The target is a CENP-V/GFA domain-containing protein from Mesangiospermae.

Target sequence: MSSNPEPTLVTHNGGCHCKRVRWKVEAPTSLIAWKCNCSTCSMRGNTHFVVPINNFKLISGESNITTYTFGTHIAKHTFCNVCGITSFYTPRSNPDGIGVTLACLDPGTVTHVEIRSFDGINWEDSYSQSGISACSKLKS

Starting binder sequence: QRLLEKLPPHEVEYYRRMLANMREEIERSRDAAVRRRVLAMLARAEPAFEKAAAPGGTAGDIQHFFALFRPLKREMKAEFPGFDVDQQ

All structures and effects on binding described here are computed predictions, plausible but not measured.

## Round 1: R2→P

Q: The binder's R2, in the N-terminal loop, hydrogen-bonds with target S128 and Q129. What does R2→P do?

A: The design ranks about the same, so the starting sequence remains the incumbent, the best design so far. Proline loses those bonds and only grazes target S128, suggesting that they contribute little.

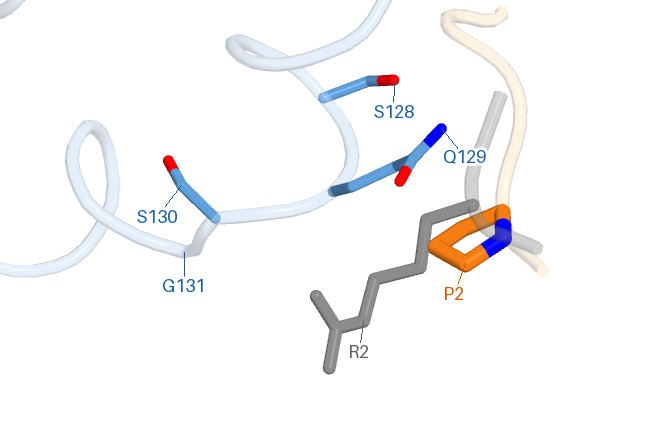
R2→P near target S128 and Q129, with the old side chain gray, the new one orange and target residues blue. These views use one predicted model apiece and draw its polar contacts as dashes; only those that persist from model to model count as bonds in the text.

## Round 2: Q87→Y

Q: In the binder's C-terminal tail, Q87 lies against target F70 and G71 and hydrogen-bonds to T72. How does Q87→Y fare?

A: Predicted affinity holds level, and the incumbent stays. Tyrosine moves to target C38, R92 and W123, while binder Q88 takes over the vacated patch. The exchange may roughly cancel out.

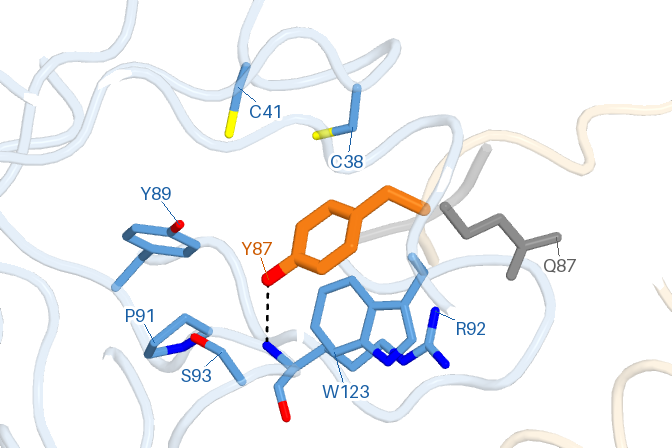
Q87→Y with target C38, R92 and W123.

## Round 3: Q88→E

Q: The binder's last residue, Q88, touches target C36, C38 and W123 and hydrogen-bonds to S93. What follows from Q88→E?

A: The calculation has no real preference, and glutamine stays. Glutamate still touches target C38 and hydrogen-bonds to Y89, perhaps offsetting the contacts it gives up.

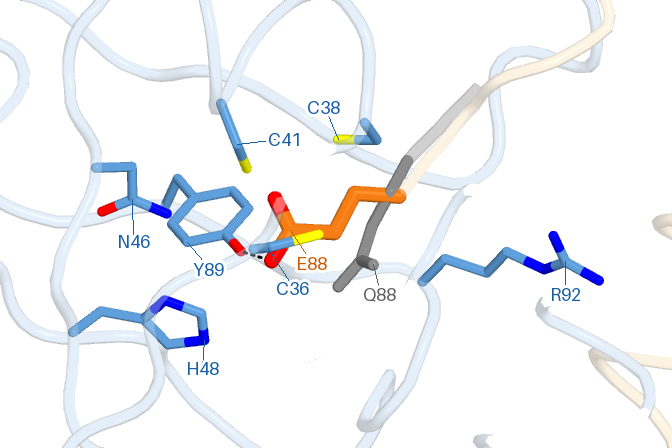
Q88→E with target C36, C38 and Y89.

## Round 4: R17→A

Q: R17, on binder helix 1, rests against target T72 and hydrogen-bonds to its backbone. What is the effect of R17→A?

A: The ranking hardly moves, and the substitution is not kept. Alanine still touches target T72 without the hydrogen bond, so that bond appears dispensable.

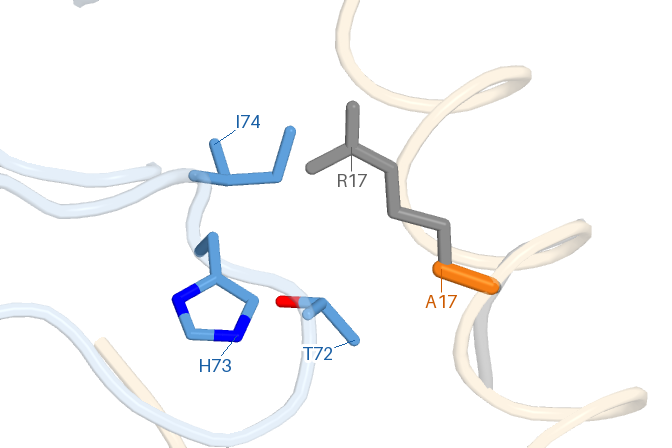
R17→A beside target T72, H73 and I74.

## Round 5: Y14→W

Q: Y14, on binder helix 1, sits against target T72, I74 and R92 and hydrogen-bonds to R92. How does Y14→W compare?

A: Predicted affinity rises, and W14 joins the incumbent. Tryptophan keeps the same neighbors but hydrogen-bonds to target T72, and its broader ring probably covers the patch better. The tail's shift may also help, as binder Q88 trades target S93 and W123 for bonds from its backbone to target T72, I74 and A75.

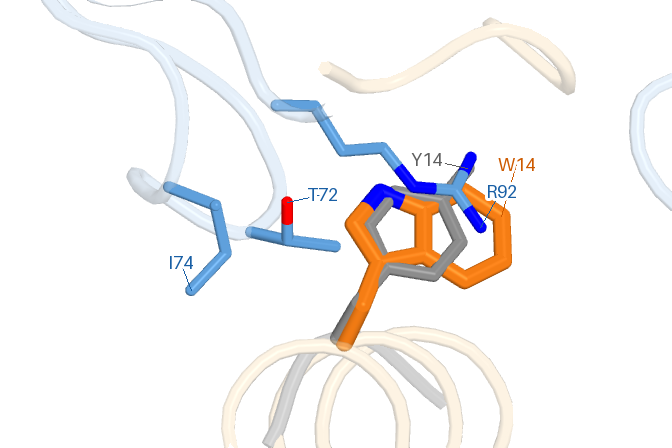
Y14→W with target T72, I74 and R92.

## Round 6: E11→W, Y15→D, R17→H

Q: On binder helix 1, E11 forms a salt bridge with target R92 and a hydrogen bond with W123. Binder Y15 bonds to target E124, and binder R17 to target T72. What do E11→W, Y15→D and R17→H do together?

A: The calculation strongly disfavors the set, which is dropped. The binder can no longer be placed reliably. Losing the salt bridge and putting an acid near target E124 are plausible causes, but neither is isolated here.

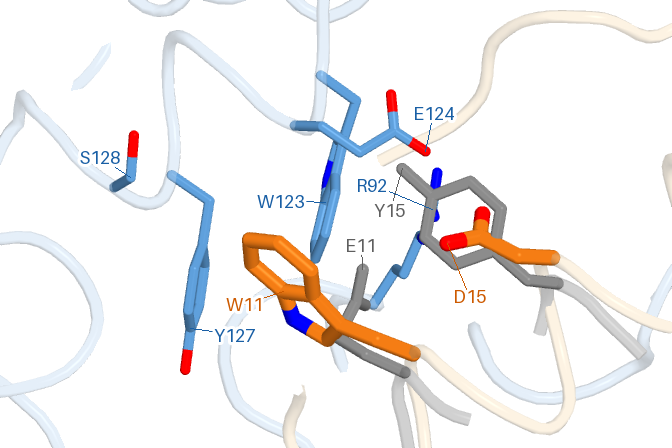
E11→W and Y15→D with target R92, W123 and E124.

## Round 7: E11→D

Q: Binder E11 pairs with target R92 and hydrogen-bonds to W123. What happens with E11→D, which keeps the charge on a shorter side chain?

A: Predicted affinity falls sharply, and E11 stays. Aspartate only brushes target R92, W123 and Y127. Negative charge apparently needs glutamate's reach to be useful here.

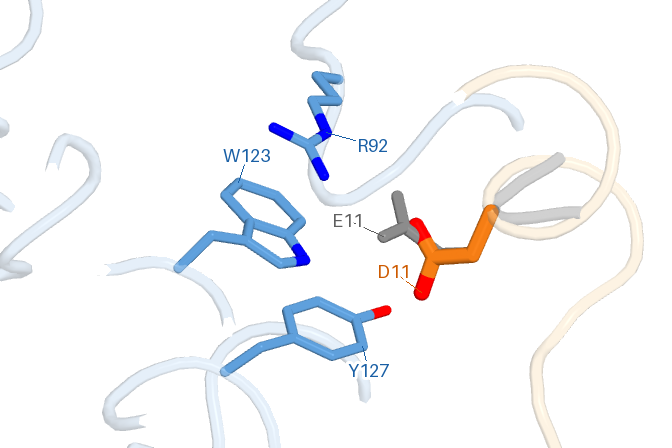
E11→D with target R92, W123 and Y127.

## Round 8: Q88→H

Q: Binder Q88 now touches target C38, F70 and R92, and its backbone bonds to target T72, I74 and A75. How does Q88→H fare?

A: It ranks better, and H88 is carried forward with W14. Histidine settles among target C36, C38, C41, F118 and W123, hydrogen-bonding to S93 and, backbone to backbone, to R92. A polar ring may suit this pocket of sulfur-containing and aromatic side chains. Binder H10 also gains a bond to target Y127.

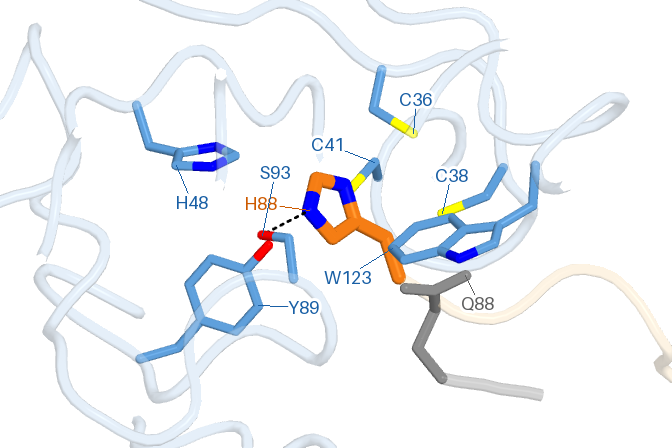
Q88→H among target C36, C38, C41 and W123, with the old binder laid onto the new pose.

## Round 9: E11→P, R17→W, D86→E

Q: Binder E11 pairs with target R92, and binder R17 bonds to target T72. The tail's D86 touches target C38 and I121, and its backbone bonds to target S39. What comes of E11→P, R17→W and D86→E?

A: The design ranks far worse, and the incumbent stands. No dependable binding arrangement emerges. Proline removes the salt bridge and could distort helix 1, though the other substitutions may share the blame.

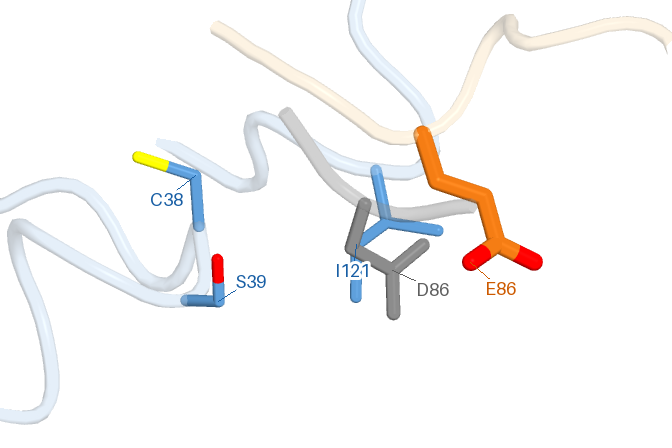
D86→E with target C38, S39 and I121.

## Round 10: H10→F

Q: H10, on binder helix 1, leans on target P95 and hydrogen-bonds to target Y127 and the backbone of R92. What does H10→F do?

A: It is strongly disfavored by the calculation and is discarded. Phenylalanine makes no lasting contact with the target, probably because its ring cannot supply histidine's hydrogen bonds.

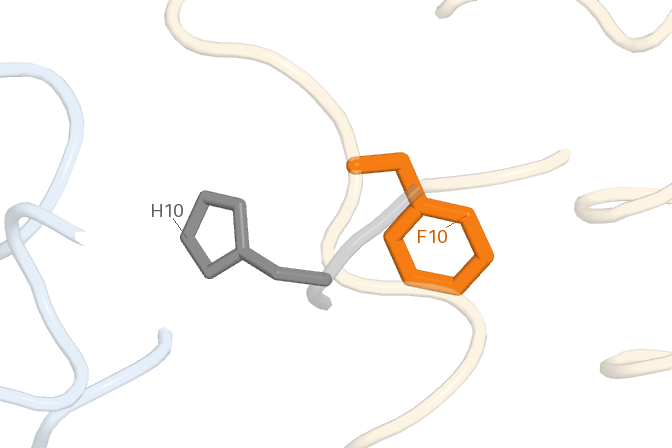
H10→F, with the old binder laid onto the new pose and no target residue near enough to draw.

## Round 11: R2→T

Q: The backbone of binder R2 now hydrogen-bonds to target S128. How does R2→T compare?

A: Predicted affinity is essentially unchanged, and R2 stays. Threonine touches target S128 and bonds through its backbone to target S128 and Q129. As with proline, the choice of side chain seems to matter little.

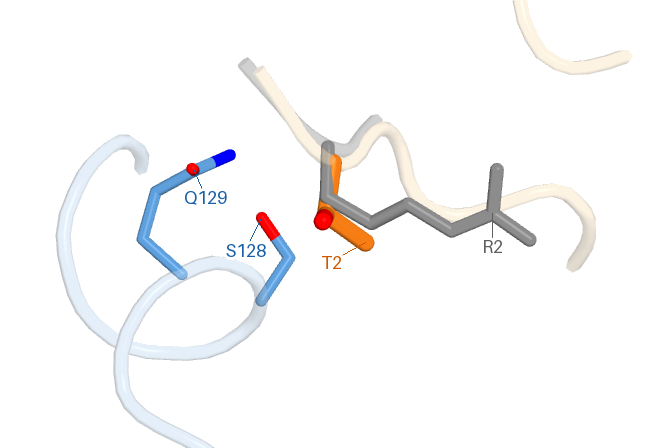
R2→T beside target S128 and Q129.

## Round 12: E13→Y

Q: E13, on binder helix 1, rests against target I74. What is the result of E13→Y?

A: Predicted affinity falls steeply, so E13 is retained. Tyrosine still touches target I74, and the local contacts do not explain the drop. Changes in the tail, including the loss of binder Q87's bonds to target T72 and R92, may contribute.

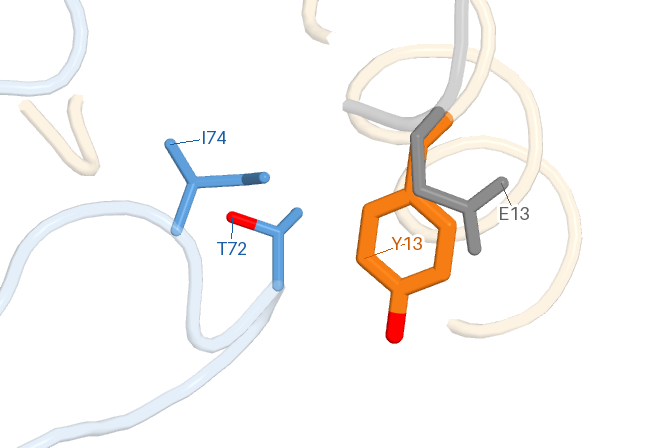
E13→Y near target T72 and I74.

## Round 13: F66→Y

Q: F66, on binder helix 3, lies against target E124. What does the added hydroxyl of F66→Y do?

A: The design ranks level with the incumbent, which stays. Tyrosine makes the same contact without a new hydrogen bond, so the hydroxyl seems merely tolerated.

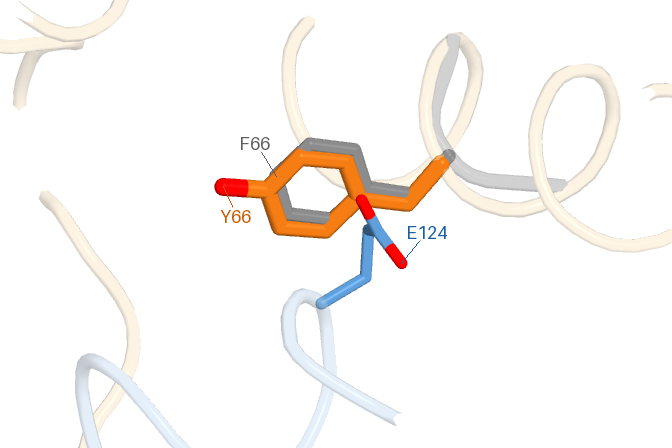
F66→Y beside target E124.

## Round 14: E11→N

Q: Binder E11 pairs with target R92, hydrogen-bonds to W123 and touches Y127. How does E11→N fare?

A: It ranks far worse and is dropped. Asparagine scarcely reaches those residues, and binder H10 loses its bond to target R92. Together with the aspartate result, this suggests that the site needs an acid long enough to meet its partners.

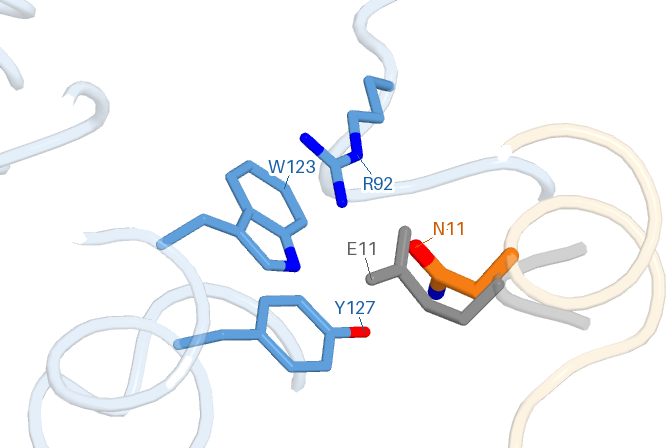
E11→N with target R92, W123 and Y127.

## Round 15: M18→L

Q: M18, on binder helix 1, contacts target T72. What follows from M18→L?

A: The calculation rates the designs about equally, and M18 stays. Leucine only skims target T72, which suggests that methionine's contact is a minor one.

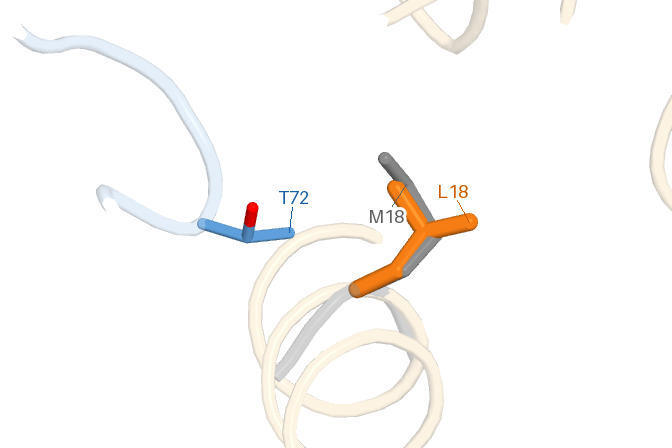
M18→L beside target T72.

## Round 16: L4→K

Q: L4, in the binder's N-terminal loop, nestles against target Y127 and S128. What does L4→K do?

A: Predicted affinity falls, and L4 is kept. Lysine finds no stable partner, and binder R2 loses its backbone bond to target S128. Leucine's nonpolar surface probably holds this loop against the target's aromatic ring better than a charged side chain can.

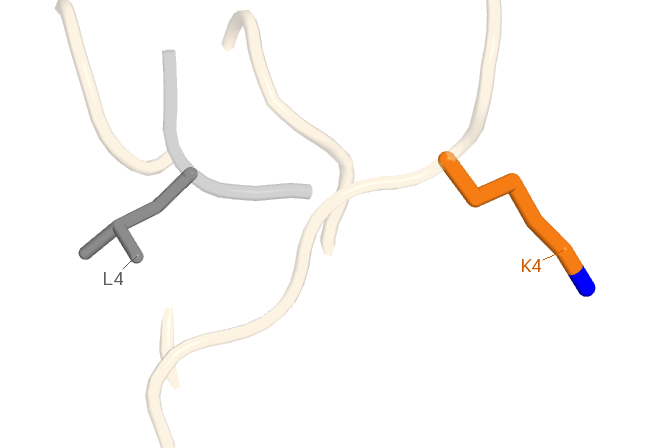
L4→K, with the old binder laid onto the new pose and no target residue close enough to show.

## Round 17: H10→Y

Q: Binder H10 touches target P95 and bonds to target Y127 and the R92 backbone. How does H10→Y compare?

A: It ranks worse, and histidine stays. Tyrosine keeps the contacts with target P95 and Y127 but bonds to the backbone of S93 instead of R92. Its hydroxyl may explain why it costs less than phenylalanine, while histidine's compact ring seems the better fit.

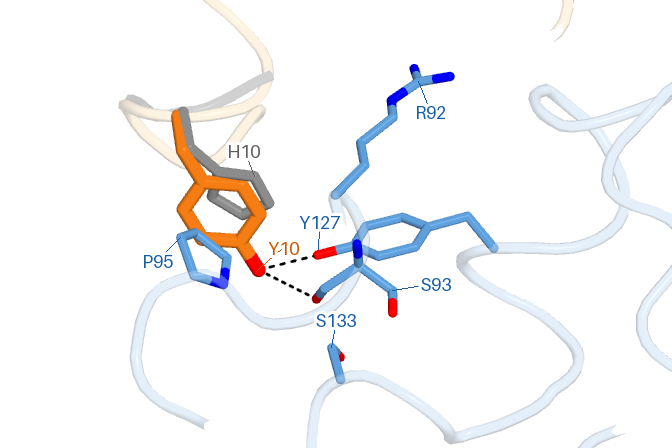
H10→Y with target R92, S93, P95 and Y127.

## Round 18: D31→N, D84→A, H88→Q

Q: In the binder's loops, D31 has no consistent target contact, D84 hydrogen-bonds to target S39, and H88 fills the pocket by target C36 and W123. What do D31→N, D84→A and H88→Q do together?

A: The set is favored by the calculation and enters the incumbent. Binder N31 stays off the interface, A84 meets target F70, and binder D86 shifts onto target F70 and G71. The restored Q88 occupies the pocket, hydrogen-bonding to target H48, S93 and the R92 backbone.

The tail as a whole may be better seated, but no single substitution can take the credit. Given round 8, the preference at position 88 may depend on its neighbors.

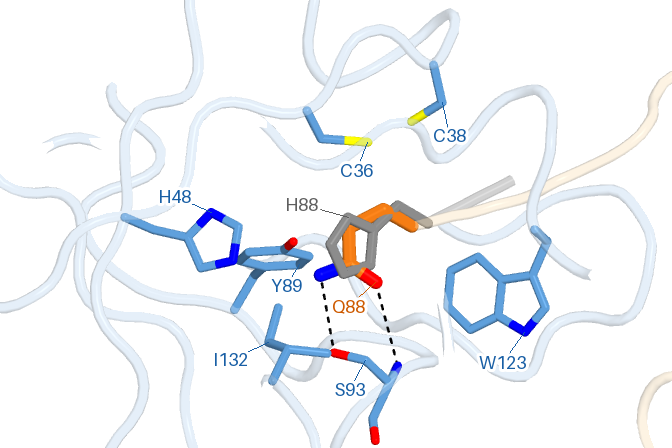
H88→Q with target C36, H48, S93 and W123.

## Round 19: Q87→Y

Q: Binder Q87 now touches target C38, G120 and W123 and hydrogen-bonds to R92. What does Q87→Y do in this setting?

A: Predicted affinity falls, and Q87 stays. Tyrosine lies against target C38, G120 and I121 without the R92 bond, and binder Q88 loses its bond to target H48. The substitution was neutral in round 2, so the rearranged tail appears less able to accommodate it.

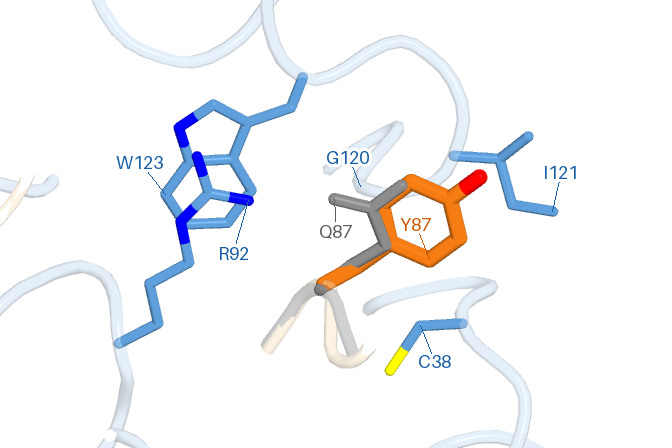
Q87→Y with target C38, R92, G120 and I121.

## The resulting design

The best design is the incumbent from round 18, which ranks far better than the start. It carries Y14→W, D31→N and D84→A, with position 88 back at glutamine.

Final binder sequence: QRLLEKLPPHEVEWYRRMLANMREEIERSRNAAVRRRVLAMLARAEPAFEKAAAPGGTAGDIQHFFALFRPLKREMKAEFPGFAVDQQ

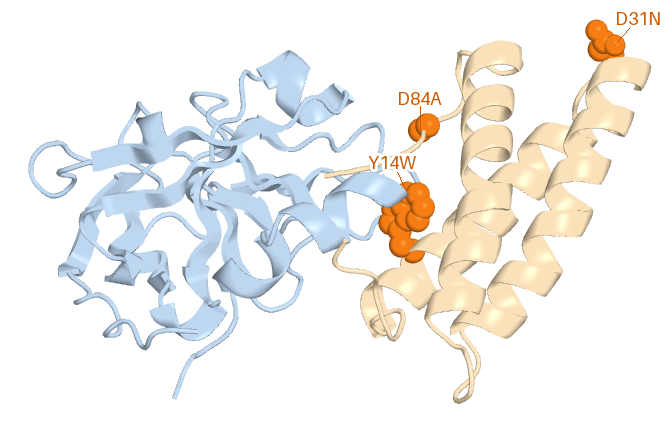
The final complex, with the target pale blue, the binder pale orange and side chains that differ from the start as orange spheres.

## What this target wants

The predictions favor an interface centered on binder helix 1. Position 11 needs glutamate to reach target R92 and W123. Position 10 does best with histidine, bonding to target Y127 and the R92 backbone. At position 14, tryptophan is preferred to tyrosine against target T72, I74 and R92.

They also favor a nonpolar leucine at binder position 4, against target Y127, and a tail that places a hydrogen-bonding side chain at 88, glutamine or histidine, in the pocket by target C36, S93 and W123. In the final tail, which includes A84, glutamine is preferred to tyrosine at 87. Binder helix 3 meets target E124 and D125, but its salt bridges, from binder K73 and R70, are untested. Binder positions 2, 17, 18 and 66 tolerate the single substitutions tried.

The predictions argue against shortening the binder's E11, replacing H10 with a larger aromatic ring, putting lysine at 4, and placing tyrosine at 13 or, in the final tail, at 87.